Minibinder variants against a bacterial cytoplasmic protein

The target is a cytoplasmic protein from bacteria.

Target sequence: MAFDYKMDFEQIDFRKNPEKYRVGRGEQGVLLVEPYKSEILPHWRFRTPEIAKESSEKIYQLYLEYKKKGDFPGMDMSRKFIQMGYTRARRYANYKGGRKYDDDGEVKERTLDEEKAESARIFKEKWNLFREDQEYLELKKAHQKKYG

Starting binder sequence: QTFADALARDKSMKDYVFGGYDEYANEMIALLRQLAEADRAGDMARIKAVIKQLREVVDRLRKEHGEDAAEYPNVALNMVVDEVFERRQ

Nothing here has been measured at the bench: all structures and effects on binding are computed predictions.

The first mutant carries Thr2→Ser in the binder's opening loop, where threonine only grazes the target's Tyr5. Predicted binding is improved, and this becomes the working design. Serine grazes Tyr5 too, while binder Val75 gains a contact with target Tyr92. The local contacts do not explain why losing a methyl group should help.

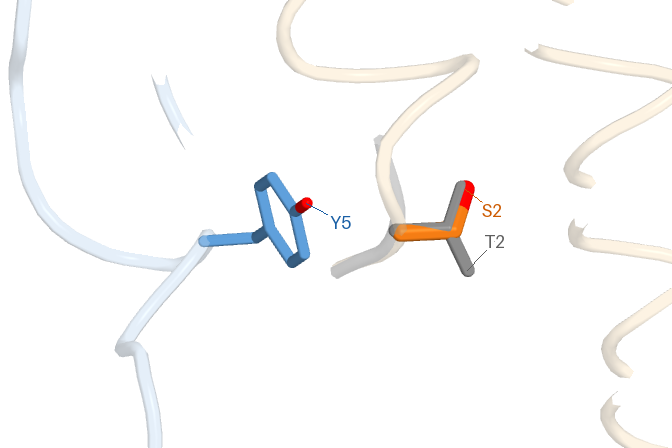
Thr2→Ser beside target Tyr5, with the old side chain in gray, the new one in orange and the target in blue. These views use one predicted model apiece and draw its polar contacts as dashes; the text goes by what most predictions agree on, which may be fewer bonds.

Phe85→Leu changes a helix 4 residue whose ring rests against the target's Tyr101 and Gly105. Predicted binding is essentially unchanged, and the working design keeps phenylalanine. Leucine still meets Tyr101 but not Gly105, and binder Asp82 and Glu86 lose some contact with Tyr101. An aromatic ring seems optional here.

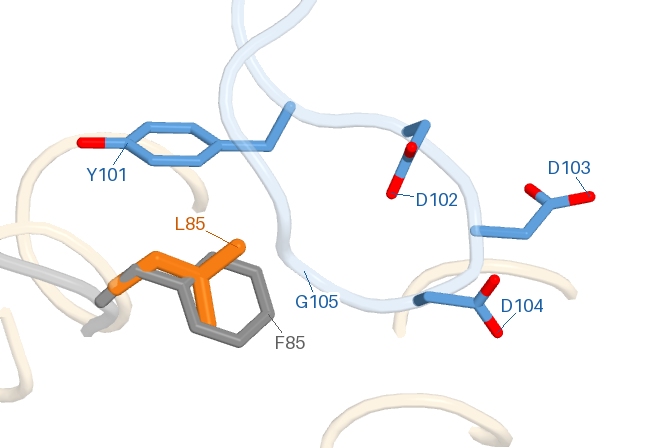
Phe85→Leu with the target loop from Tyr101 to Gly105.

Also in helix 4, Glu67→Tyr replaces a glutamate that just reaches the target's Arg47. This mutant comes out behind in the prediction. Tyrosine does lie against Arg47, but the binder's Gln1, Phe3 and Ala6 lose their contacts with target Lys6, Tyr5 and Leu32. That loosening may outweigh the new packing, as may removing a negative charge near an arginine.

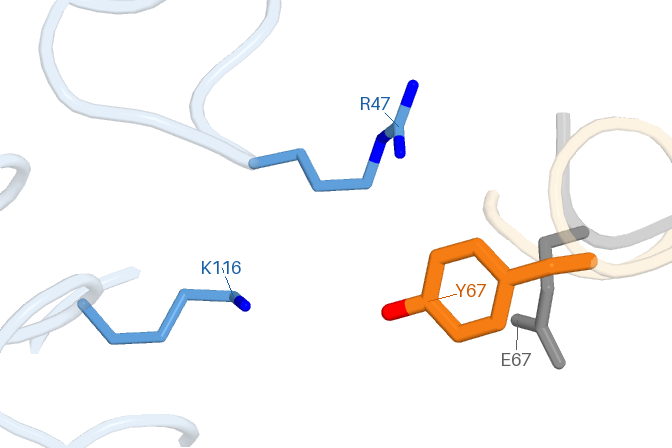
Glu67→Tyr with target Arg47 and Lys116.

Arg9→Lys + Ser12→Thr pairs two conservative swaps. Arg9, in helix 1, brushes the target's Tyr5, Met7 and Glu10, while Ser12, in the following loop, hydrogen bonds to target Lys37. Predicted affinity decreases. Lys9 leans on Glu10, but Thr12 finds no stable partner in this model, and the binder's N-terminal contacts loosen again. The cost cannot be assigned to either swap alone.

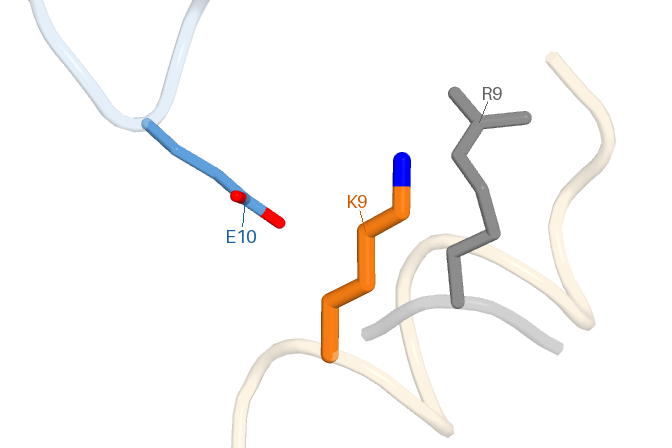
Arg9→Lys near target Glu10, with the old binder overlaid on the new pose.

In Lys48→Asn + Gln89→Phe, the helix 3 lysine starts against target Asp104, and the terminal glutamine skims target Tyr101. The pair is predicted to destabilize the complex substantially. Asn48 hydrogen bonds to the backbone of target Asp103, Phe89 hardly reaches target Gly105, and binder Arg55 loses its bond to the Tyr101 backbone. Taking a positive charge away from an acidic loop could contribute, as could adding a ring with little to rest on.

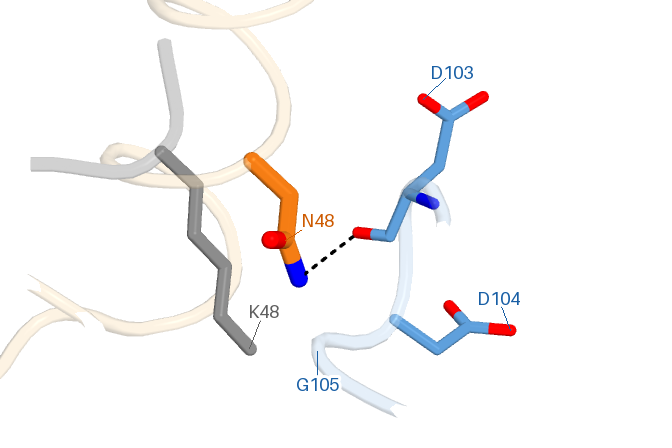
Lys48→Asn with target Asp103, Asp104 and Gly105.

Glu86→Leu alters a helix 4 glutamate that forms a salt bridge with target Lys100 and both hydrogen bonds to and rests against target Tyr101. Predicted binding is reduced. Leucine makes only glancing contact with Tyr101, although binder Val81 now meets that ring. The likely problem is that polar interactions are given up for little hydrophobic burial.

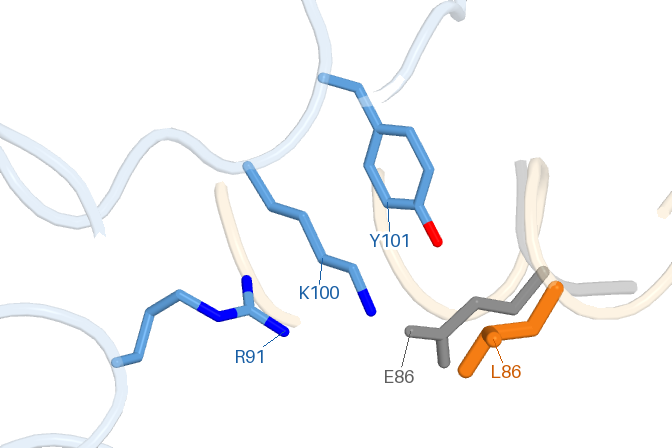
Glu86→Leu among target Arg91, Lys100 and Tyr101.

Glu71→Phe comes earlier in the same helix, where the working design's glutamate is modelled in light contact with target Phe46, Arg47 and Tyr92. The mutant comes out about level in the prediction and is not kept. The ring nestles against those residues and target Lys116, but binder Gln1, Phe3 and Ala6 lose contacts. Gains in one patch may be cancelled by losses in another.

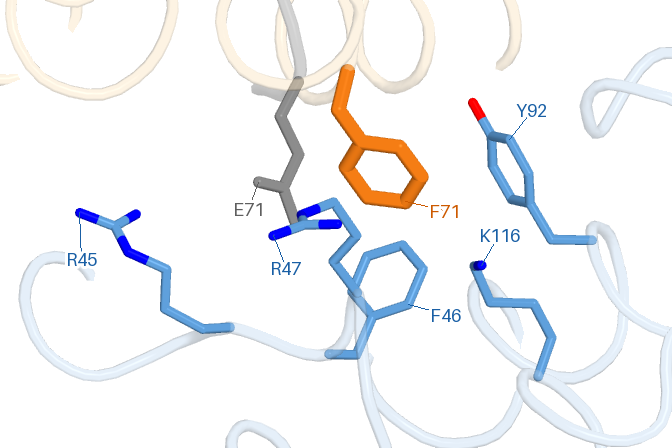
Glu71→Phe with target Arg45, Phe46, Arg47, Tyr92 and Lys116.

Lys48→His + Glu86→Ile revisits the lysine beside target Asp104 and the glutamate that engages target Lys100 and Tyr101. Predicted affinity decreases sharply. The binder cannot be placed on the target reliably, so there are no new contacts to interpret. The result fits the earlier mutants that removed these charges, without showing which swap matters more.

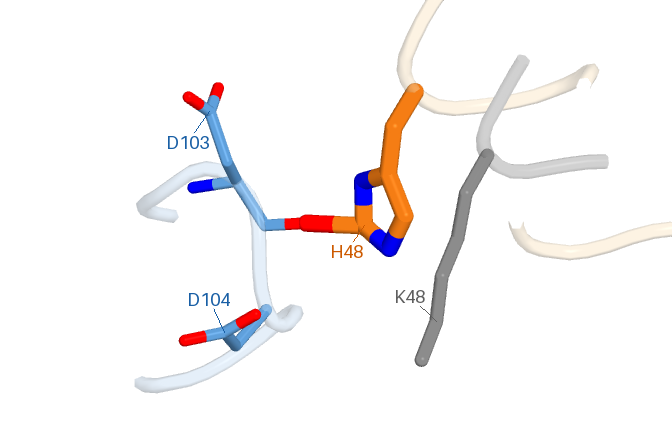
Lys48→His with target Asp103 and Asp104.

With Asn74→Leu, the residue replaced is a helix 4 asparagine that hydrogen bonds to target Tyr92 and the backbone of target Gly97. The swap is expected to hurt binding. Leucine sits against Tyr92 but cannot form those bonds, and binder Arg55 loses its salt bridge to target Asp103. Since the side chains are similar in size, the amide is probably what counts.

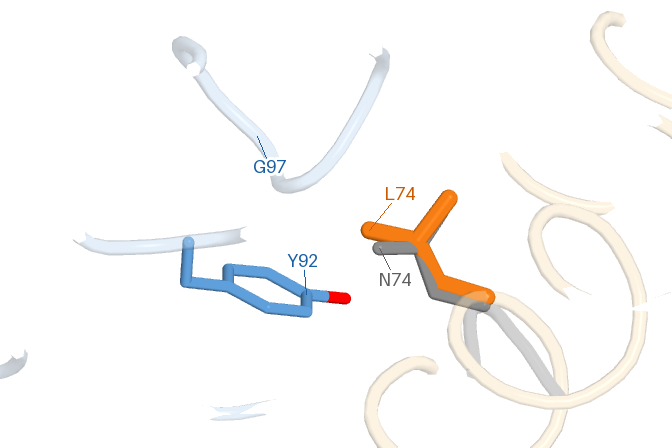
Asn74→Leu with target Tyr92 and Gly97.

One helical turn along is Asn78→Leu. This asparagine hydrogen bonds to the target backbone at Gly97 and Gly98 and lies against target Arg99. The mutant comes out behind in the prediction. Leucine touches target Tyr92 and Gly98, but the backbone bonds disappear, including the one from binder Asn74. The exposed backbone of this glycine loop appears to need polar partners.

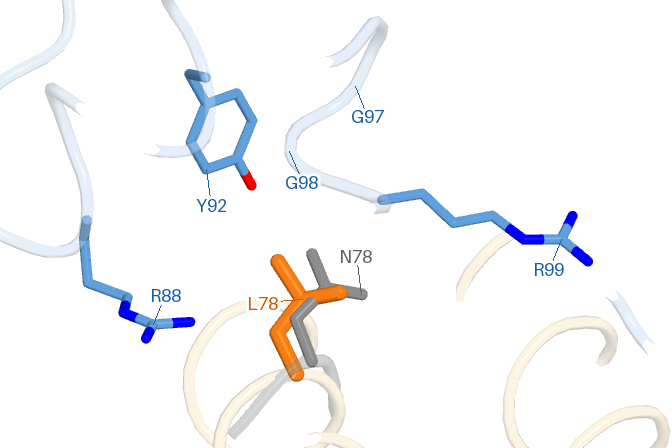
Asn78→Leu with target Arg88, Tyr92, Gly97, Gly98 and Arg99.

Lys52→Asn + Tyr72→Leu spans helices 3 and 4. Lys52 rests on target Asp103, while Tyr72 contacts target Trp44 and Arg45 and hydrogen bonds to the Trp44 backbone. Predicted binding is about the same, so the working design stands. Asn52 scarcely reaches Asp103, and Leu72 settles against target Leu41 and Trp44. Hydrophobic contact may make up for the lost bond, though the swaps could also offset each other.

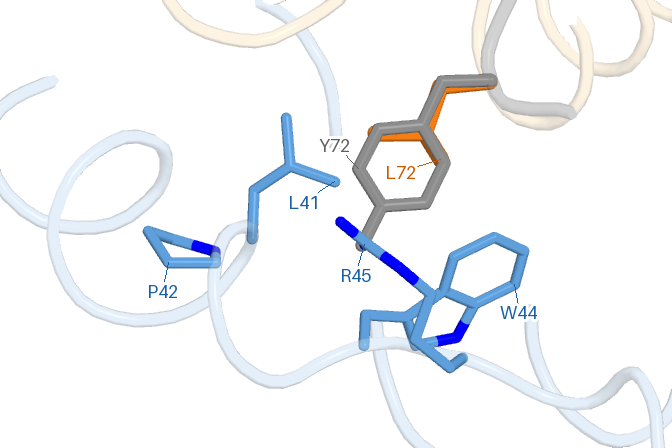
Tyr72→Leu with target Leu41, Pro42, Trp44 and Arg45.

Both swaps in Ser12→Thr + Tyr16→Val lie in the loop after helix 1. Ser12 hydrogen bonds to target Lys37, and Tyr16 covers target Ser38, Leu41 and Pro42. Predicted affinity increases greatly, and both swaps enter the working design. Thr12 keeps the Lys37 bond and adds a hydrogen bond and packing with target Glu34, Val16 retains Ser38 and Leu41, and binder Arg9 closes in on target Glu10.

The compact valine may let the loop sit more snugly. Neither swap is tested alone, however, and Thr12 had no stable contact when paired with Lys9, so its role seems to depend on its neighbors.

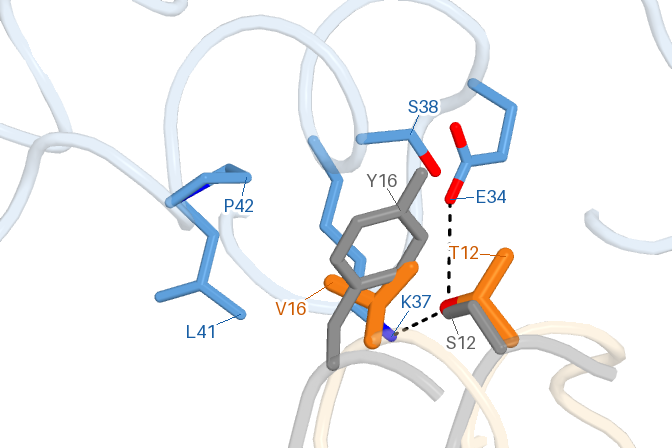
Ser12→Thr + Tyr16→Val with target Glu34, Lys37, Ser38, Leu41 and Pro42.

In the same loop, Asp10→Ile replaces an aspartate that pairs with target Lys37 while sitting near the like charge of target Glu34. Predicted binding is much reduced. Isoleucine meets target Leu32, but the salt bridge is gone, binder Arg9 lets go of target Glu10, and binder Thr12 no longer rests on Glu34. The aspartate may organize this stretch well enough to outweigh any repulsion.

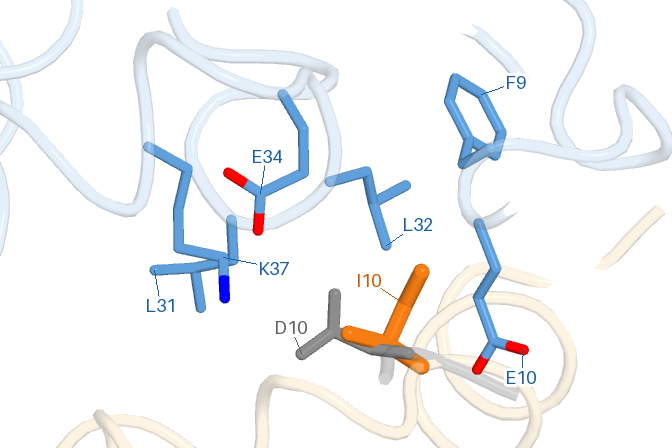
Asp10→Ile with target Phe9, Glu10, Leu31, Leu32, Glu34 and Lys37.

Ala6→Leu + Leu7→Lys changes helix 1, where Ala6 sits against target Leu32 and Leu7 lightly touches target Leu31 and Leu32. The mutant falls far behind in the prediction. The binder shifts position, with Leu6 on Leu31, Lys7 lacking a lasting contact, and its Gln1 and Phe3 pulled from their target partners. Extra bulk and a charge beside a hydrophobic patch are both plausible causes.

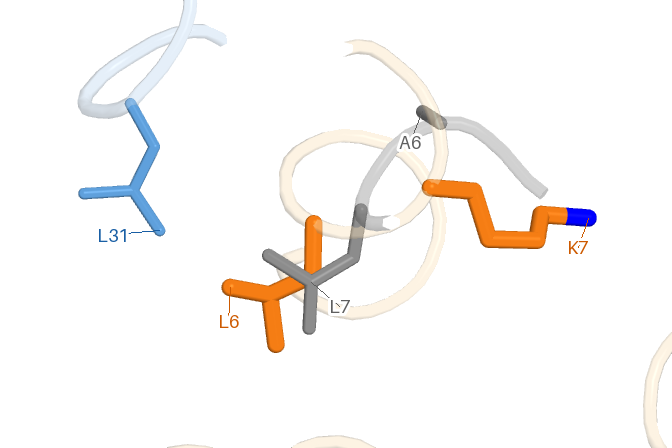
Ala6→Leu + Leu7→Lys near target Leu31, with the old binder overlaid on the new pose.

Lys11→Arg + Thr12→Val returns to the loop, where Lys11 grazes target Glu10 and Thr12 hydrogen bonds to target Glu34 and Lys37. Together the swaps are expected to hurt binding considerably. Arg11 gains a salt bridge to Glu10, but binder Arg9 loses its own. Val12 touches Glu34 and Lys37 without bonding to them. Valine resembles threonine in shape, so the missing hydroxyl is one suspect, and competition between the arginines is another.

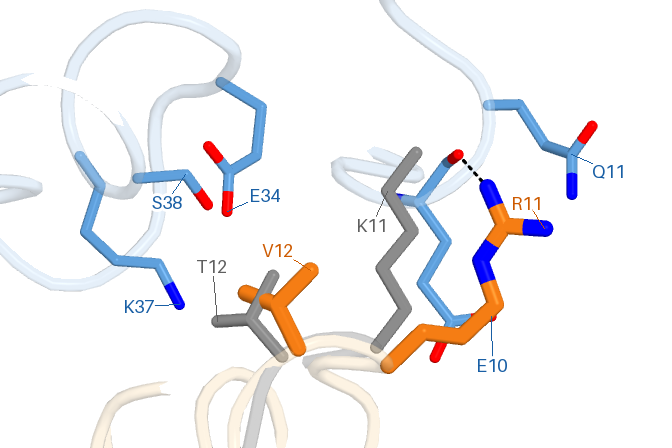
Lys11→Arg + Thr12→Val with target Glu10, Gln11, Glu34, Lys37 and Ser38.

In helix 4, Glu71→Asp + Ala76→Val alters a glutamate now paired with target Arg45 and an alanine just within reach of target Leu31. The combination is predicted to destabilize the complex. The shorter Asp71 pairs with target Arg47 instead, and Val76 still only skims Leu31. The change of partner or the added bulk may be responsible, but the contacts do not settle it.

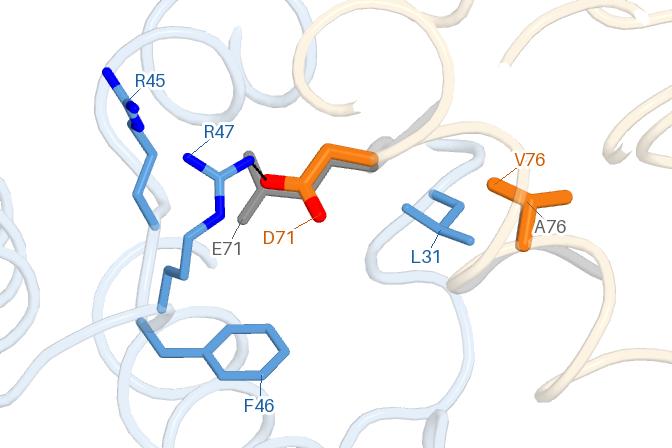
Glu71→Asp + Ala76→Val with target Leu31, Arg45, Phe46 and Arg47.

Arg9→Lys + Tyr24→Phe involves helices 1 and 2. Arg9 now forms a salt bridge with target Glu10 and hydrogen bonds to the backbone of target Met7, whereas Tyr24 has no consistent target contact. Predicted affinity decreases steeply. Lys9 hardly reaches Glu10, and Phe24 remains off the interface. Lysine probably cannot reproduce the bonding of arginine's broad guanidinium group. That fits both Lys9 mutants, although each carries another swap.

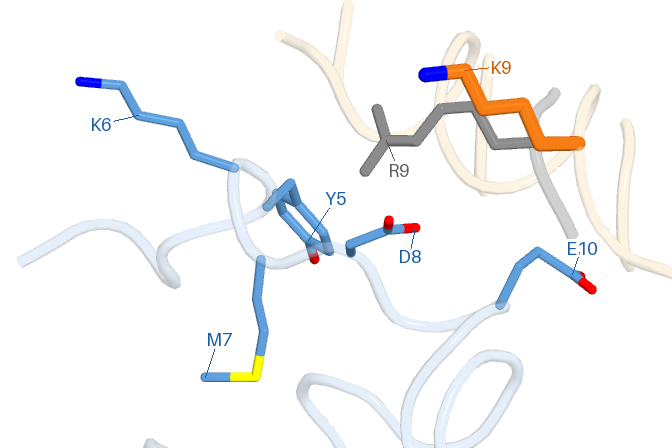
Arg9→Lys with target Tyr5, Lys6, Met7, Asp8 and Glu10.

Tyr72→His changes the helix 4 ring that currently lies against target Leu41 and Trp44 and hydrogen bonds to their backbones. The mutant comes out ahead in the prediction and becomes the working design. Histidine keeps the packing and the Trp44 bond. Elsewhere, binder Asp59 gains a salt bridge to target Arg99, though binder Arg62 also brings a like charge near it. A smaller ring that can still hydrogen bond may simply fit more comfortably.

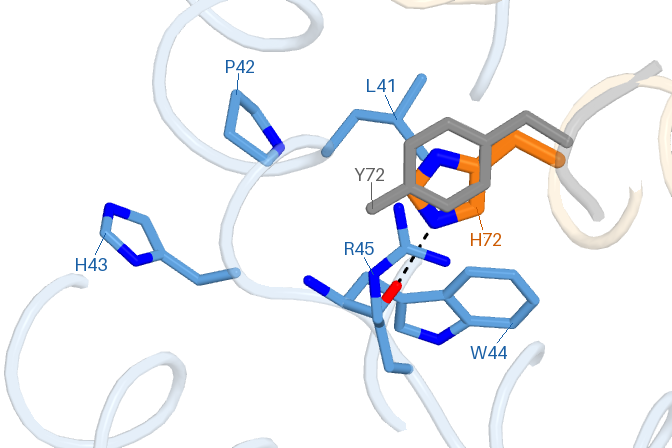
Tyr72→His with the target stretch from Leu41 to Arg45.

At the binder's N-terminus, Gln1→Met replaces a glutamine that rests on target Lys6 and hydrogen bonds to its backbone. Predicted binding is effectively unchanged, and glutamine stays. Methionine keeps the packing without the bond, suggesting that this bond at the chain's end contributes little.

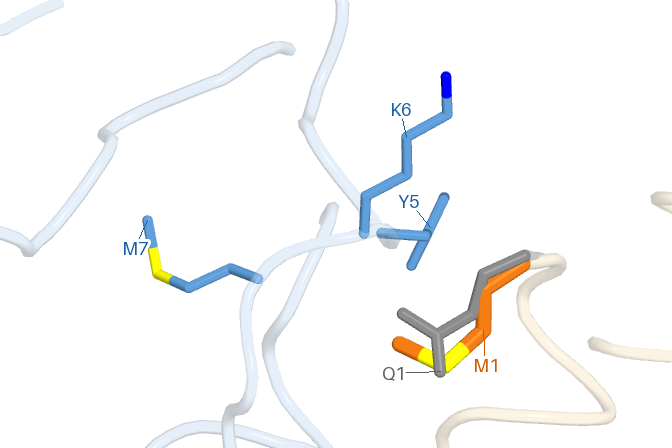
Gln1→Met with target Tyr5, Lys6 and Met7.

The best design overall carries Thr2→Ser + Ser12→Thr + Tyr16→Val + Tyr72→His. It comes out far ahead of the start in the prediction, with a confidently modelled interface.

Final binder sequence: QSFADALARDKTMKDVVFGGYDEYANEMIALLRQLAEADRAGDMARIKAVIKQLREVVDRLRKEHGEDAAEHPNVALNMVVDEVFERRQ

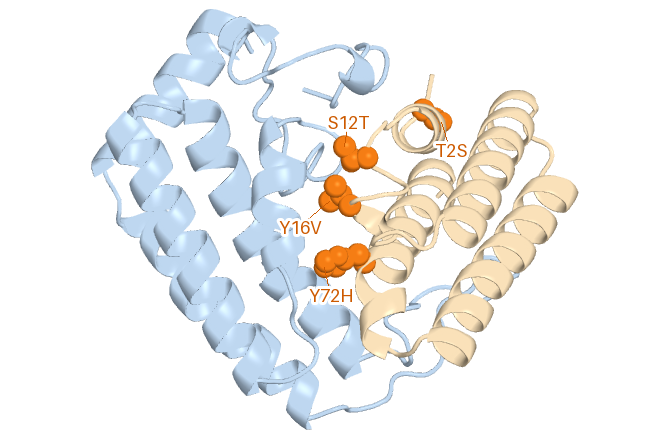
The final complex, with the target in pale blue, the binder in pale orange and the side chains that differ from the start as orange spheres.

Against this target, the predictions favor a binder whose helix 4 combines packing with well-placed polar groups. Binder Val75 and Met79 lie on a surface made of target Trp44, Phe46, Met84 and Arg88, and binder Asp82 pairs with target Arg88 and Arg91, though these positions are never varied. Around them, the favored residues are asparagines at 74 and 78 for the target's glycine loop, glutamate at 86 for its Tyr101, and histidine at 72 for its Leu41 and Trp44. On helix 3, Lys48 and Arg55 offer positive charges to target Asp104 and Asp103.

Nearer the binder's N-terminus, the predictions favor Ser2, a small Ala6 against target Leu32, and a polar network running from Arg9, Asp10 and Thr12 to target Glu10, Glu34 and Lys37, accompanied by a compact valine at binder position 16. Several of these preferences rest on paired swaps and are less certain for it.

Methionine at binder position 1, phenylalanine at 71 and leucine at 85 are tolerated without predicted gain. What the predictions disfavor is adding bulk and charge together beside target Leu31 and Leu32, or trading the binder's polar side chains at 10, 74, 78 and 86 for hydrophobic ones, even when the replacement finds something new to touch.